The target is a helix-turn-helix domain-containing protein, or possibly one domain of it. Its site centres on a helix, with neighbouring loops and strands at the edges.

Target sequence: MPYLDHQPEDTWQKRLFDKLKNVEDKLDRLLVLREQEIDTTIRPPLKPEYLDIIDVSKILKVEQKTIYNWVWAGKIPYLKANGRLLFLREEIDEMLRKRDGW

The binder is an antibody Fv, with its heavy chain (HC) and light chain (LC) each numbered sequentially.

Starting design: VH: QVQLVQSGAEVKKPGASVKVSCKASGYTFTEYIMNWVRQATGQGLEWMGWINAEDGDTGYAQKFQGRVTMTRNTSISTAYMELSSLRSEDTAVYYCARFDTSGPTESLDYWGQGTTVTVSS VL: QSVLTQPPSVSAAPGQKVTISCSGSSSNIGNHTVSWYQQLPGTAPKLLIYDNNQRPSGIPDRFSGSKSGTSATLGITGLQTGDEADYYCGTKDTSPQPQIVFGGGTKLTVL

This is the structural model for those sequences.
């Protein structure tokens, strides 16, 4: 299958810098008006998010034991690292998207 | 005090069916997968399949596909294995065994006492 | 005919030690944890070792397990006559669908 990646020259890094500049401008205005209190954290886009079984349990709203049974049955995409179960957020979201197509 | 208690011995003729029951106690039945394993006299263990007590999903060994049906009744914490079109080669002791999926262990941690099924003319 | 290969028998004197090998492939032992089962004469199998080397409660530490590559080993030290049994290795195999595979079993005789 052909790989469809984002273009190298049009990167998320440039969009991130533009957004961070906008946030910086807003924070400068807030500092002028009152004592510093920053309740908002701006995060750059992250690499693929790895979830543990507790995270997946919360996202899918099922018990951990149900997820272990799905791993056994091959019903959920997973990874193993040093005997630990990990899950890619993208794959869990894809799984939900396919089911929601009903 | 997990306990798996199976139904009694059966004697069957070739071509008949047998249904073995496995009543679970001492744990939450719907949280575990139940496996069925058989053992002919003087032979090793042969895996037959599993049933997920929660949703009733099953997976069968290819050798038994089309002849075996695994079911459960969650209201009485009981799993069933039915094997049809019996042959003399099906003479064996049939075990239910609980599969531990609570964590990454994947093992058969508790076994029933076994049910002897004899298929003879 | 068993997917996992075990020696058919082993023997040793009381107080000695034995090892029981279990050989598989990448689709089973190579990628999945190994369990061991003890079957005393006339009884159902009992879980002896899980997760390659862990003992359930009540299993003495003279029983040990290990895994390397596509092989696993059960070790038994301080042999007792009550250890005479058949021993089976077991693991998951995902080729082509999830299943449990067993070794052919090893008969331990304590002489």
């Amino acid at each position: 299958m052909p790989y469809l990646d984002h273009q190298p020259e049009d990167t998320w890094q440039k969009r991130l810098f533009d957004k961070l500049k906008n946030v910086e401008d807003k924070l400068d205005r807030l500092l002028v008006l009152r004592e510093q209190e920053i309740d908002t954290t701006i995060r750059p886009p992250l690499k693929p998010e790895y979830l543990d079984i507790i995270d997946v349990s919360k996202i899918l709203k099922v018990e951990q034991k149900t997820i272990y049974n799905w791993v056994w049955a091959g019903k959920i995409p997973y990874l193993k690292a040093n005997g630990r179960l990990l899950f890619l957020r993208e794959e869990i979201d894809e799984m939900l998207r396919k089911r929601d197509g009903w | 005090q997990v306990q798996l208690v199976q139904s009694g011995a059966e004697v069957k003729k070739p071509g008949a069916s047998v249904k073995v029951s496995c009543k679970a106690s001492g744990y939450t039945f719907t949280e575990y997968i139940m496996n069925w394993v058989r053992q002919a006299t003087g032979q090793g263990l042969e895996w037959m399949g599993w049933i997920n007590a929660e949703d009733g999903d099953t997976g069968y060994a290819q050798k038994f596909q089309g002849r075996v049906t695994m079911t459960r009744n969650t209201s009485i914490s009981t799993a069933y294995m039915e094997l049809s079109s019996l042959r003399s080669e099906d003479t064996a002791v049939y075990y239910c065994a609980r599969f531990d999926t609570s964590g990454p262990t994947e093992s058969l941690d508790y076994w029933g006492q076994g049910t002897t099924v004899t298929v003879s003319s | 005919q068993s997917v996992l290969t075990q020696p058919p028998s082993v023997s040793a004197a009381p107080g000695q030690k034995v090892t029981i090998s279990c050989s598989g492939s990448s689709s089973n032992i190579g990628n999945h944890t190994v369990s061991w089962y003890q079957q005393l004469p006339g009884t159902a199998p009992k879980l002896l070792i899980y997760d390659n080397n862990q003992r359930p409660s009540g299993i003495p530490d003279r029983f040990s397990g290990s895994k390397s590559g596509t092989s696993a080993t059960l070790g038994i030290t301080g042999l007792q006559t009550g250890d005479e049994a058949d021993y089976y290795c077991g693991t998951k195999d995902t080729s082509p669908q999830p299943q449990i595979v067993f070794g052919g079993g090893t008969k331990l005789t304590v002489l």

All structures and binding changes here were computed from predicted interfaces, and none was measured. At the start, HC Ile33, Trp50 and Phe99 and LC Lys92, Pro98 and Ile100 surrounded target Trp72. HC Thr101 hydrogen-bonded to target Asn69, while HC Asp55 and Asp57 paired with target Lys75.

### Mutant 1: HC E31D and T101Y

HC E31D with T101Y scored below the starting design. HC Glu31 had rested against target Lys65, and HC Thr101 against target Tyr68 beside its bond to Asn69. The mutant could not be placed reliably, so its contacts are unknown. Tyrosine may have been too large, but neither substitution was tested alone.

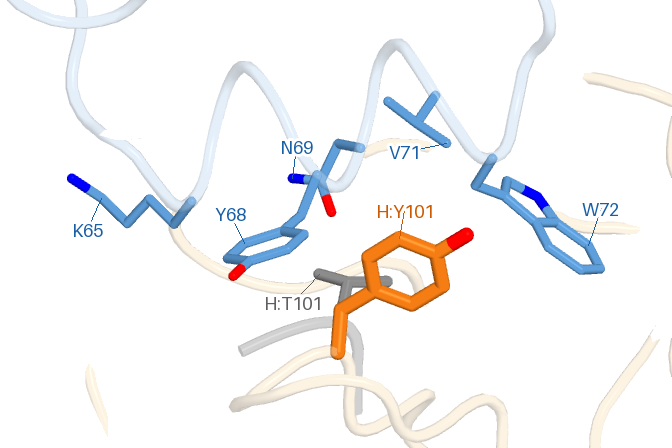
HC T101Y laid onto the earlier pose near target Tyr68, Asn69 and Trp72, with the old side chain gray, the new one orange and target residues blue. Here and below, any dashes link polar atoms that lie close in one sampled model; some don't hold up in repeat predictions, and the text doesn't count them.

### Mutant 2: HC E31D and T105K

HC E31D with T105K scored above the starting design, and both were carried forward. The shorter HC Asp31 still met target Lys65 and added a backbone hydrogen bond to Asn69, despite lying near the like charge of Glu63. HC residue 105 had no steady contact as threonine or lysine. The new bond is a plausible explanation, though the credit cannot be divided.

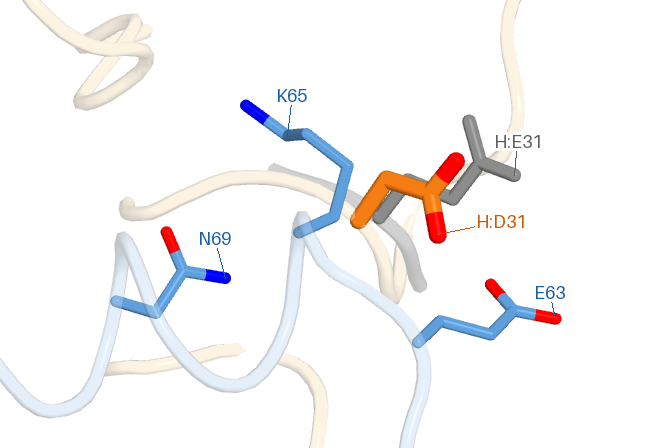
HC E31D with target Glu63, Lys65 and Asn69.

### Mutant 3: HC N52T and S102M

Combining HC N52T and S102M was predicted to diminish binding. HC residue 52 only grazed target Asn69 in either form, and HC Met102 lay against target Tyr68 as serine had. These contacts do not explain the loss.

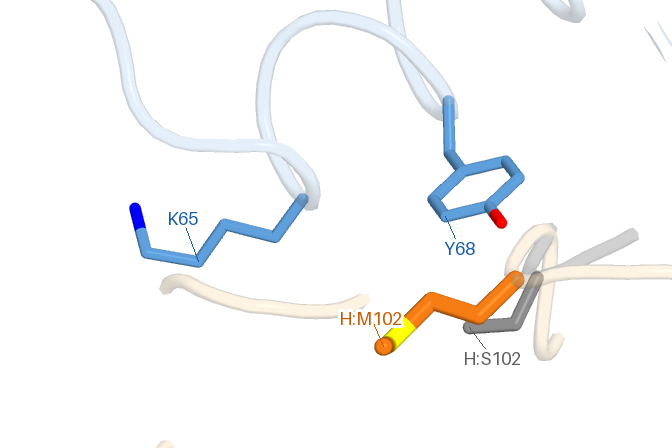
HC S102M beside target Lys65 and Tyr68.

### Mutant 4: HC P104L

HC P104L, in CDR-H3, was predicted to boost binding and was kept. Proline had made no lasting contact, whereas leucine reached target Tyr68, Lys80 and Leu85. HC Glu106 also came against target Trp72, while HC Thr101 lost its packing with target Asn69. Either the added hydrophobic contact or release from proline's backbone restriction could have helped.

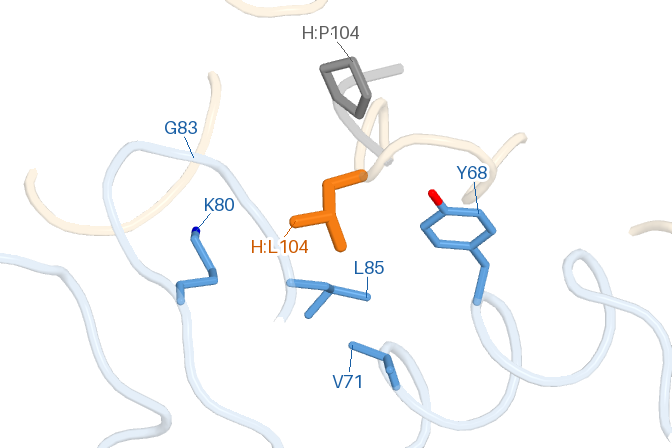
HC P104L near target Tyr68, Lys80 and Leu85, with the old binder laid onto the new pose.

### Mutant 5: HC I33P

HC I33P, in CDR-H1, was disfavored by the calculation. Isoleucine had spanned target Asn69 and Trp72, but proline reached only Asn69. LC Lys92 gained a hydrogen bond to the target Trp72 backbone, apparently too little to compensate. Proline also lacks a backbone NH, which may have unsettled the local structure.

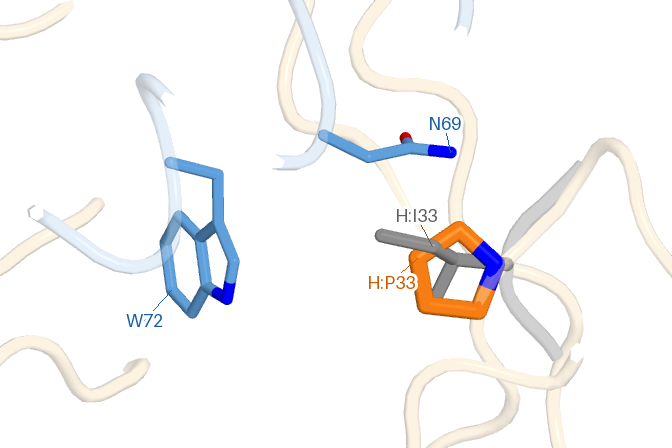
HC I33P with target Asn69 and Trp72.

### Mutant 6: HC D55V and S102F

Together, HC D55V and S102F scored far below the best design so far. In that design, HC Asp55 only brushed target Trp70, and HC Ser102 did the same to target Tyr68. The mutant gave no dependable pose. Losing an acid near target Lys75 and crowding the helix with phenylalanine are both possible causes.

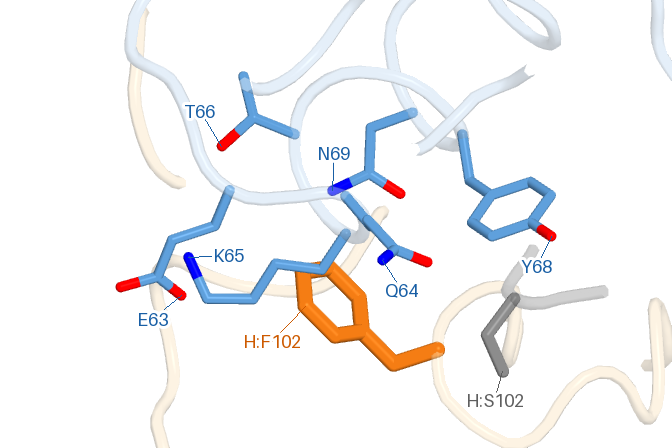
HC S102F laid onto the earlier pose near target Lys65, Tyr68 and Asn69.

### Mutant 7: HC D57N and T101Q

HC D57N plus T101Q was predicted to diminish binding sharply. HC Asp57 had formed a salt bridge with target Lys75, which neutral asparagine cannot do. HC Thr101 had fitted against target Tyr68 and Trp72 while bonding to Asn69, a geometry the longer glutamine might miss. With the new pose uncertain, both explanations are inferences.

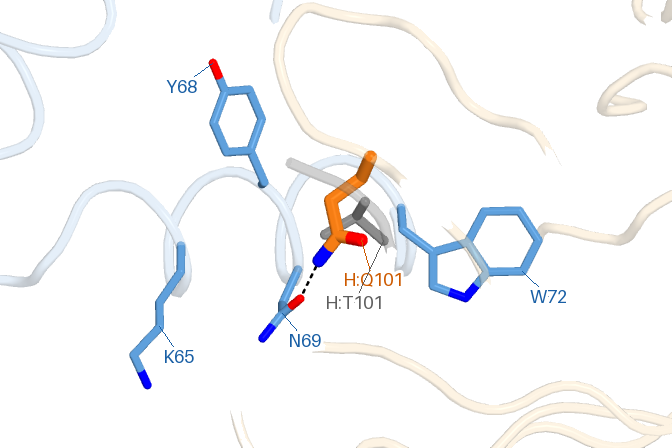
HC T101Q among target Lys65, Tyr68, Asn69 and Trp72.

### Mutant 8: HC F99L

HC F99L was favored by the calculation and joined the best design so far. Both side chains sat against target Trp72, but with leucine, LC Lys92 recovered its hydrogen bond to that residue's backbone. The smaller hydrophobic group may have let the tryptophan settle better between the chains.

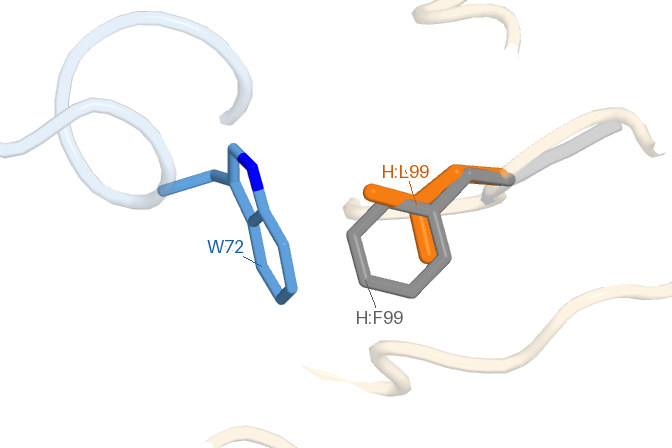
HC F99L next to target Trp72.

### Mutant 9: HC L104G

HC L104G scored about level with the best design so far, so leucine stayed. Glycine gave up the packing with target Tyr68, Lys80 and Leu85, only skimming Tyr68. HC Ile33 lost target Trp72 and LC Asn31 lost its backbone hydrogen bond to target Lys80, but HC Glu106 gained a salt bridge to that lysine. The bridge may have compensated, or the earlier gain may have come largely from removing proline.

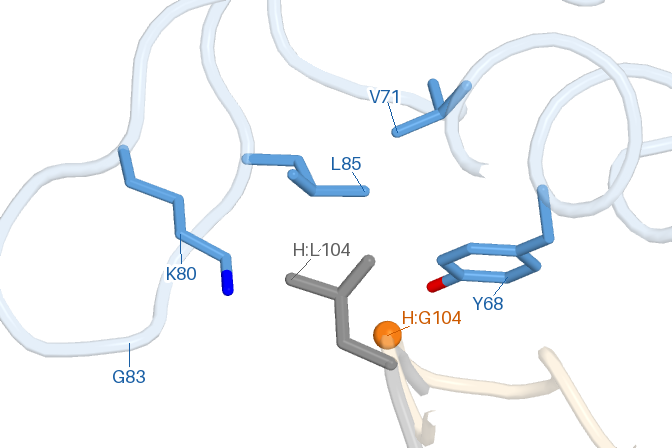
HC L104G with target Tyr68, Lys80 and Leu85.

### Mutant 10: HC L104G and LC N31S

Pairing HC L104G with LC N31S left predicted binding about the same, and neither was kept. The leucine's packing disappeared again, and LC Ser31 lacked the backbone bond to target Lys80. HC Thr101 gained packing with target Asn69 as HC Ile33 lost target Trp72. The contacts at the strand edge therefore seemed dispensable.

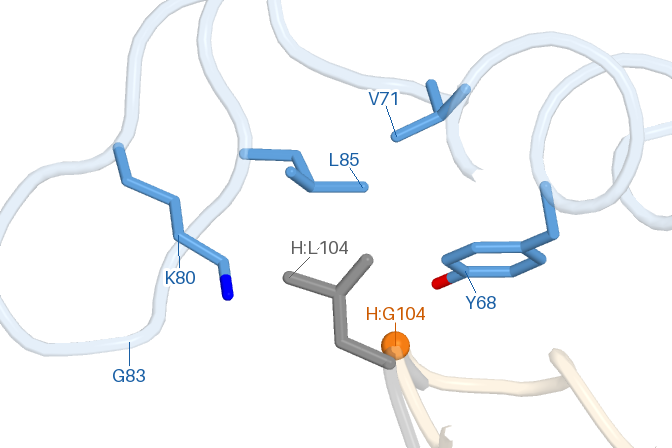
HC L104G in the double mutant, near target Tyr68, Lys80 and Leu85.

### Mutant 11: HC N52I

HC N52I, in CDR-H2, was neither favored nor disfavored and was left out. Asparagine had lightly touched target Asn69 and Trp70, while isoleucine leaned on Lys75, presumably along its hydrocarbon portion. HC Thr101 gained packing with target Asn69 and LC Asn31 lost its bond to target Lys80, possibly an even trade.

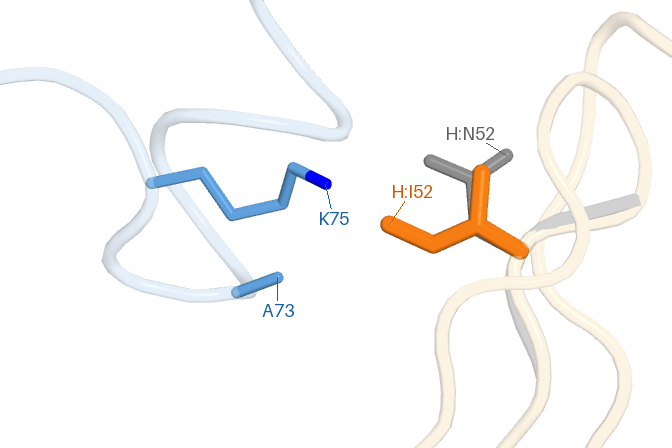
HC N52I near target Ala73 and Lys75, with the old binder laid onto the new pose.

### Mutant 12: HC G103A and LC I100Q

With HC G103A and LC I100Q, the prediction hardly moved, and the pair was not adopted. HC residue 103 remained at the fringe of target Tyr68, and HC Thr101 added packing with target Asn69. LC Gln100 met target Trp72 as isoleucine had, suggesting that this side of the pocket accepted a polar group.

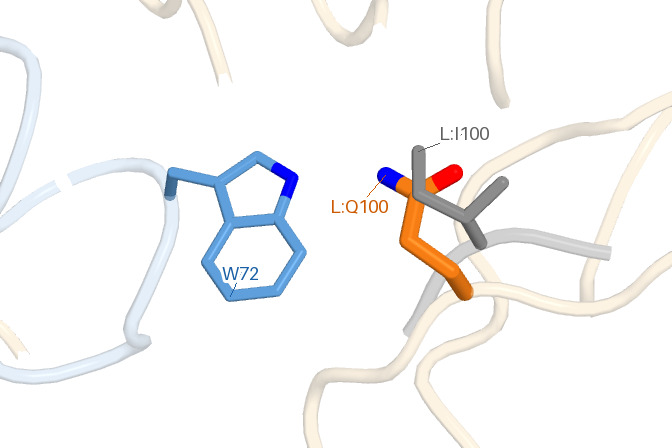
LC I100Q beside target Trp72.

### Mutant 13: HC Y32T and S102K

HC Y32T with S102K scored on a par with the best design so far and was set aside. HC residue 32 still only grazed target Asn69, while HC Lys102 and Thr101 gained packing with target Tyr68 and Asn69, respectively. HC Asp31 no longer sat near target Glu63, but that relief may have been offset by LC Asn31 losing its bond to target Lys80.

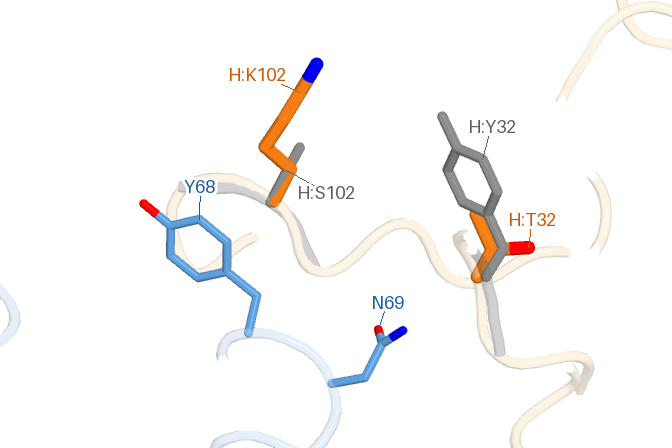
HC S102K and Y32T with target Tyr68 and Asn69.

### Mutant 14: HC T101W

HC T101W was strongly disfavored by the calculation. Tryptophan lay against target Lys65 and Tyr68, giving up threonine's contact with Trp72 and hydrogen bond to Asn69. A new salt bridge from HC Glu106 to target Lys80 did not rescue it. The indole was probably too bulky for the space threonine filled.

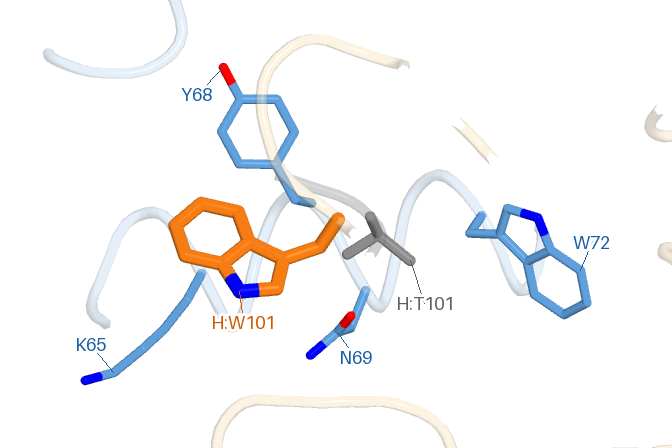
HC T101W among target Lys65, Tyr68, Asn69 and Trp72.

### Mutant 15: HC D55E

HC D55E made little difference to predicted binding, so aspartate remained. The longer acid preserved the salt bridge to target Lys75 and added packing and a hydrogen bond with Trp70, while HC Glu54 lost packing with target Thr66. The extra reach brought no apparent net benefit.

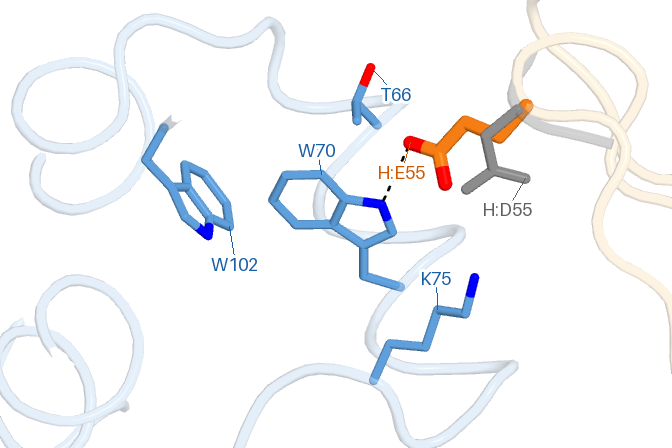
HC D55E with target Thr66, Trp70 and Lys75.

### Mutant 16: HC T101V

HC T101V scored below the best design so far. Valine has nearly threonine's shape, with a methyl in place of the hydroxyl. It touched target Tyr68, Asn69 and Trp72 but lost the hydrogen bond to Asn69. That points to the hydroxyl as important, although HC Glu54 also lost packing with target Thr66.

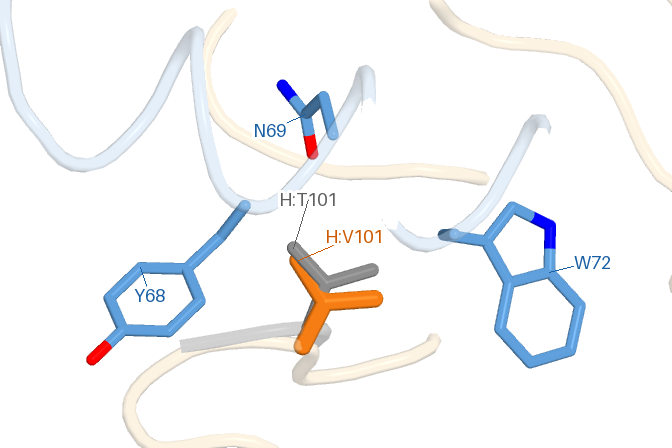
HC T101V beside target Tyr68, Asn69 and Trp72.

### Mutant 17: HC G103V and LC I100W

HC G103V and LC I100W together were about neutral in the calculation and were not retained. HC Val103 made fuller contact with target Tyr68 than glycine had, and LC Trp100 took over isoleucine's contact with target Trp72. There seemed to be room for more bulk, with no net reward.

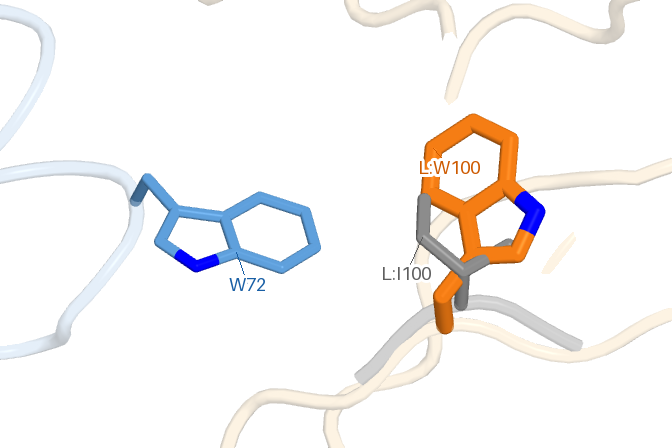
LC I100W next to target Trp72.

### The overall best design

Mutant 8, carrying HC E31D, F99L, P104L and T105K, was the best overall. It scored far above the starting design, and its interface was predicted with confidence.

Final design: VH: QVQLVQSGAEVKKPGASVKVSCKASGYTFTDYIMNWVRQATGQGLEWMGWINAEDGDTGYAQKFQGRVTMTRNTSISTAYMELSSLRSEDTAVYYCARLDTSGLKESLDYWGQGTTVTVSS VL: QSVLTQPPSVSAAPGQKVTISCSGSSSNIGNHTVSWYQQLPGTAPKLLIYDNNQRPSGIPDRFSGSKSGTSATLGITGLQTGDEADYYCGTKDTSPQPQIVFGGGTKLTVL

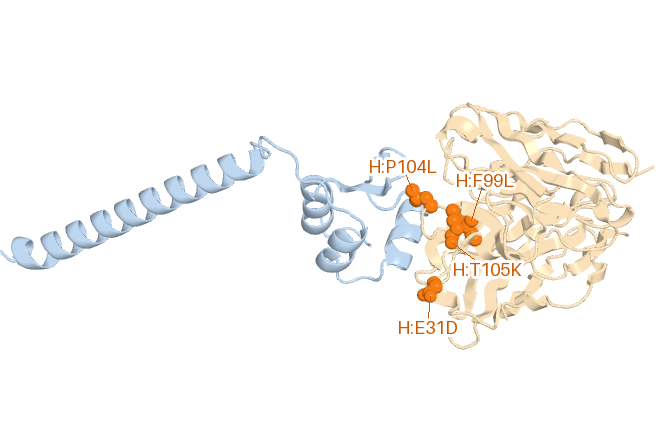
The final complex, with the target pale blue, the binder pale orange and side chains that differ from the start as orange spheres.

### What this target wants

The predictions favored a largely hydrophobic pocket around target Trp72, built from HC Ile33, Trp50 and Leu99 and LC Lys92, Pro98 and Ile100, with the lysine also bonding to the target backbone. Leucine was preferred to phenylalanine at HC 99, while LC 100 tolerated glutamine or tryptophan in double mutants. HC Trp50, LC Lys92 and LC Pro98 were never varied, so their roles rest on modelled contacts alone.

The clearest preference was at HC 101, for a small side chain able to hydrogen-bond to target Asn69, as threonine did. Around this core, the favored design placed acids against the target's lysines, with HC Asp31 bridging to target Lys65 and HC Asp55 to target Lys75, while HC Glu54 bonded to target Thr66. Either acid served at HC 55, and leucine or glycine at HC 104.

The calculation argued against proline at HC 33 or 104 and against bulky or purely nonpolar residues at HC 101. Removing the acid at HC 55 or 57 also looked risky, though that evidence came only from double mutants. Extra packing at HC 52, 102 or 103 brought no predicted gain in the combinations tried.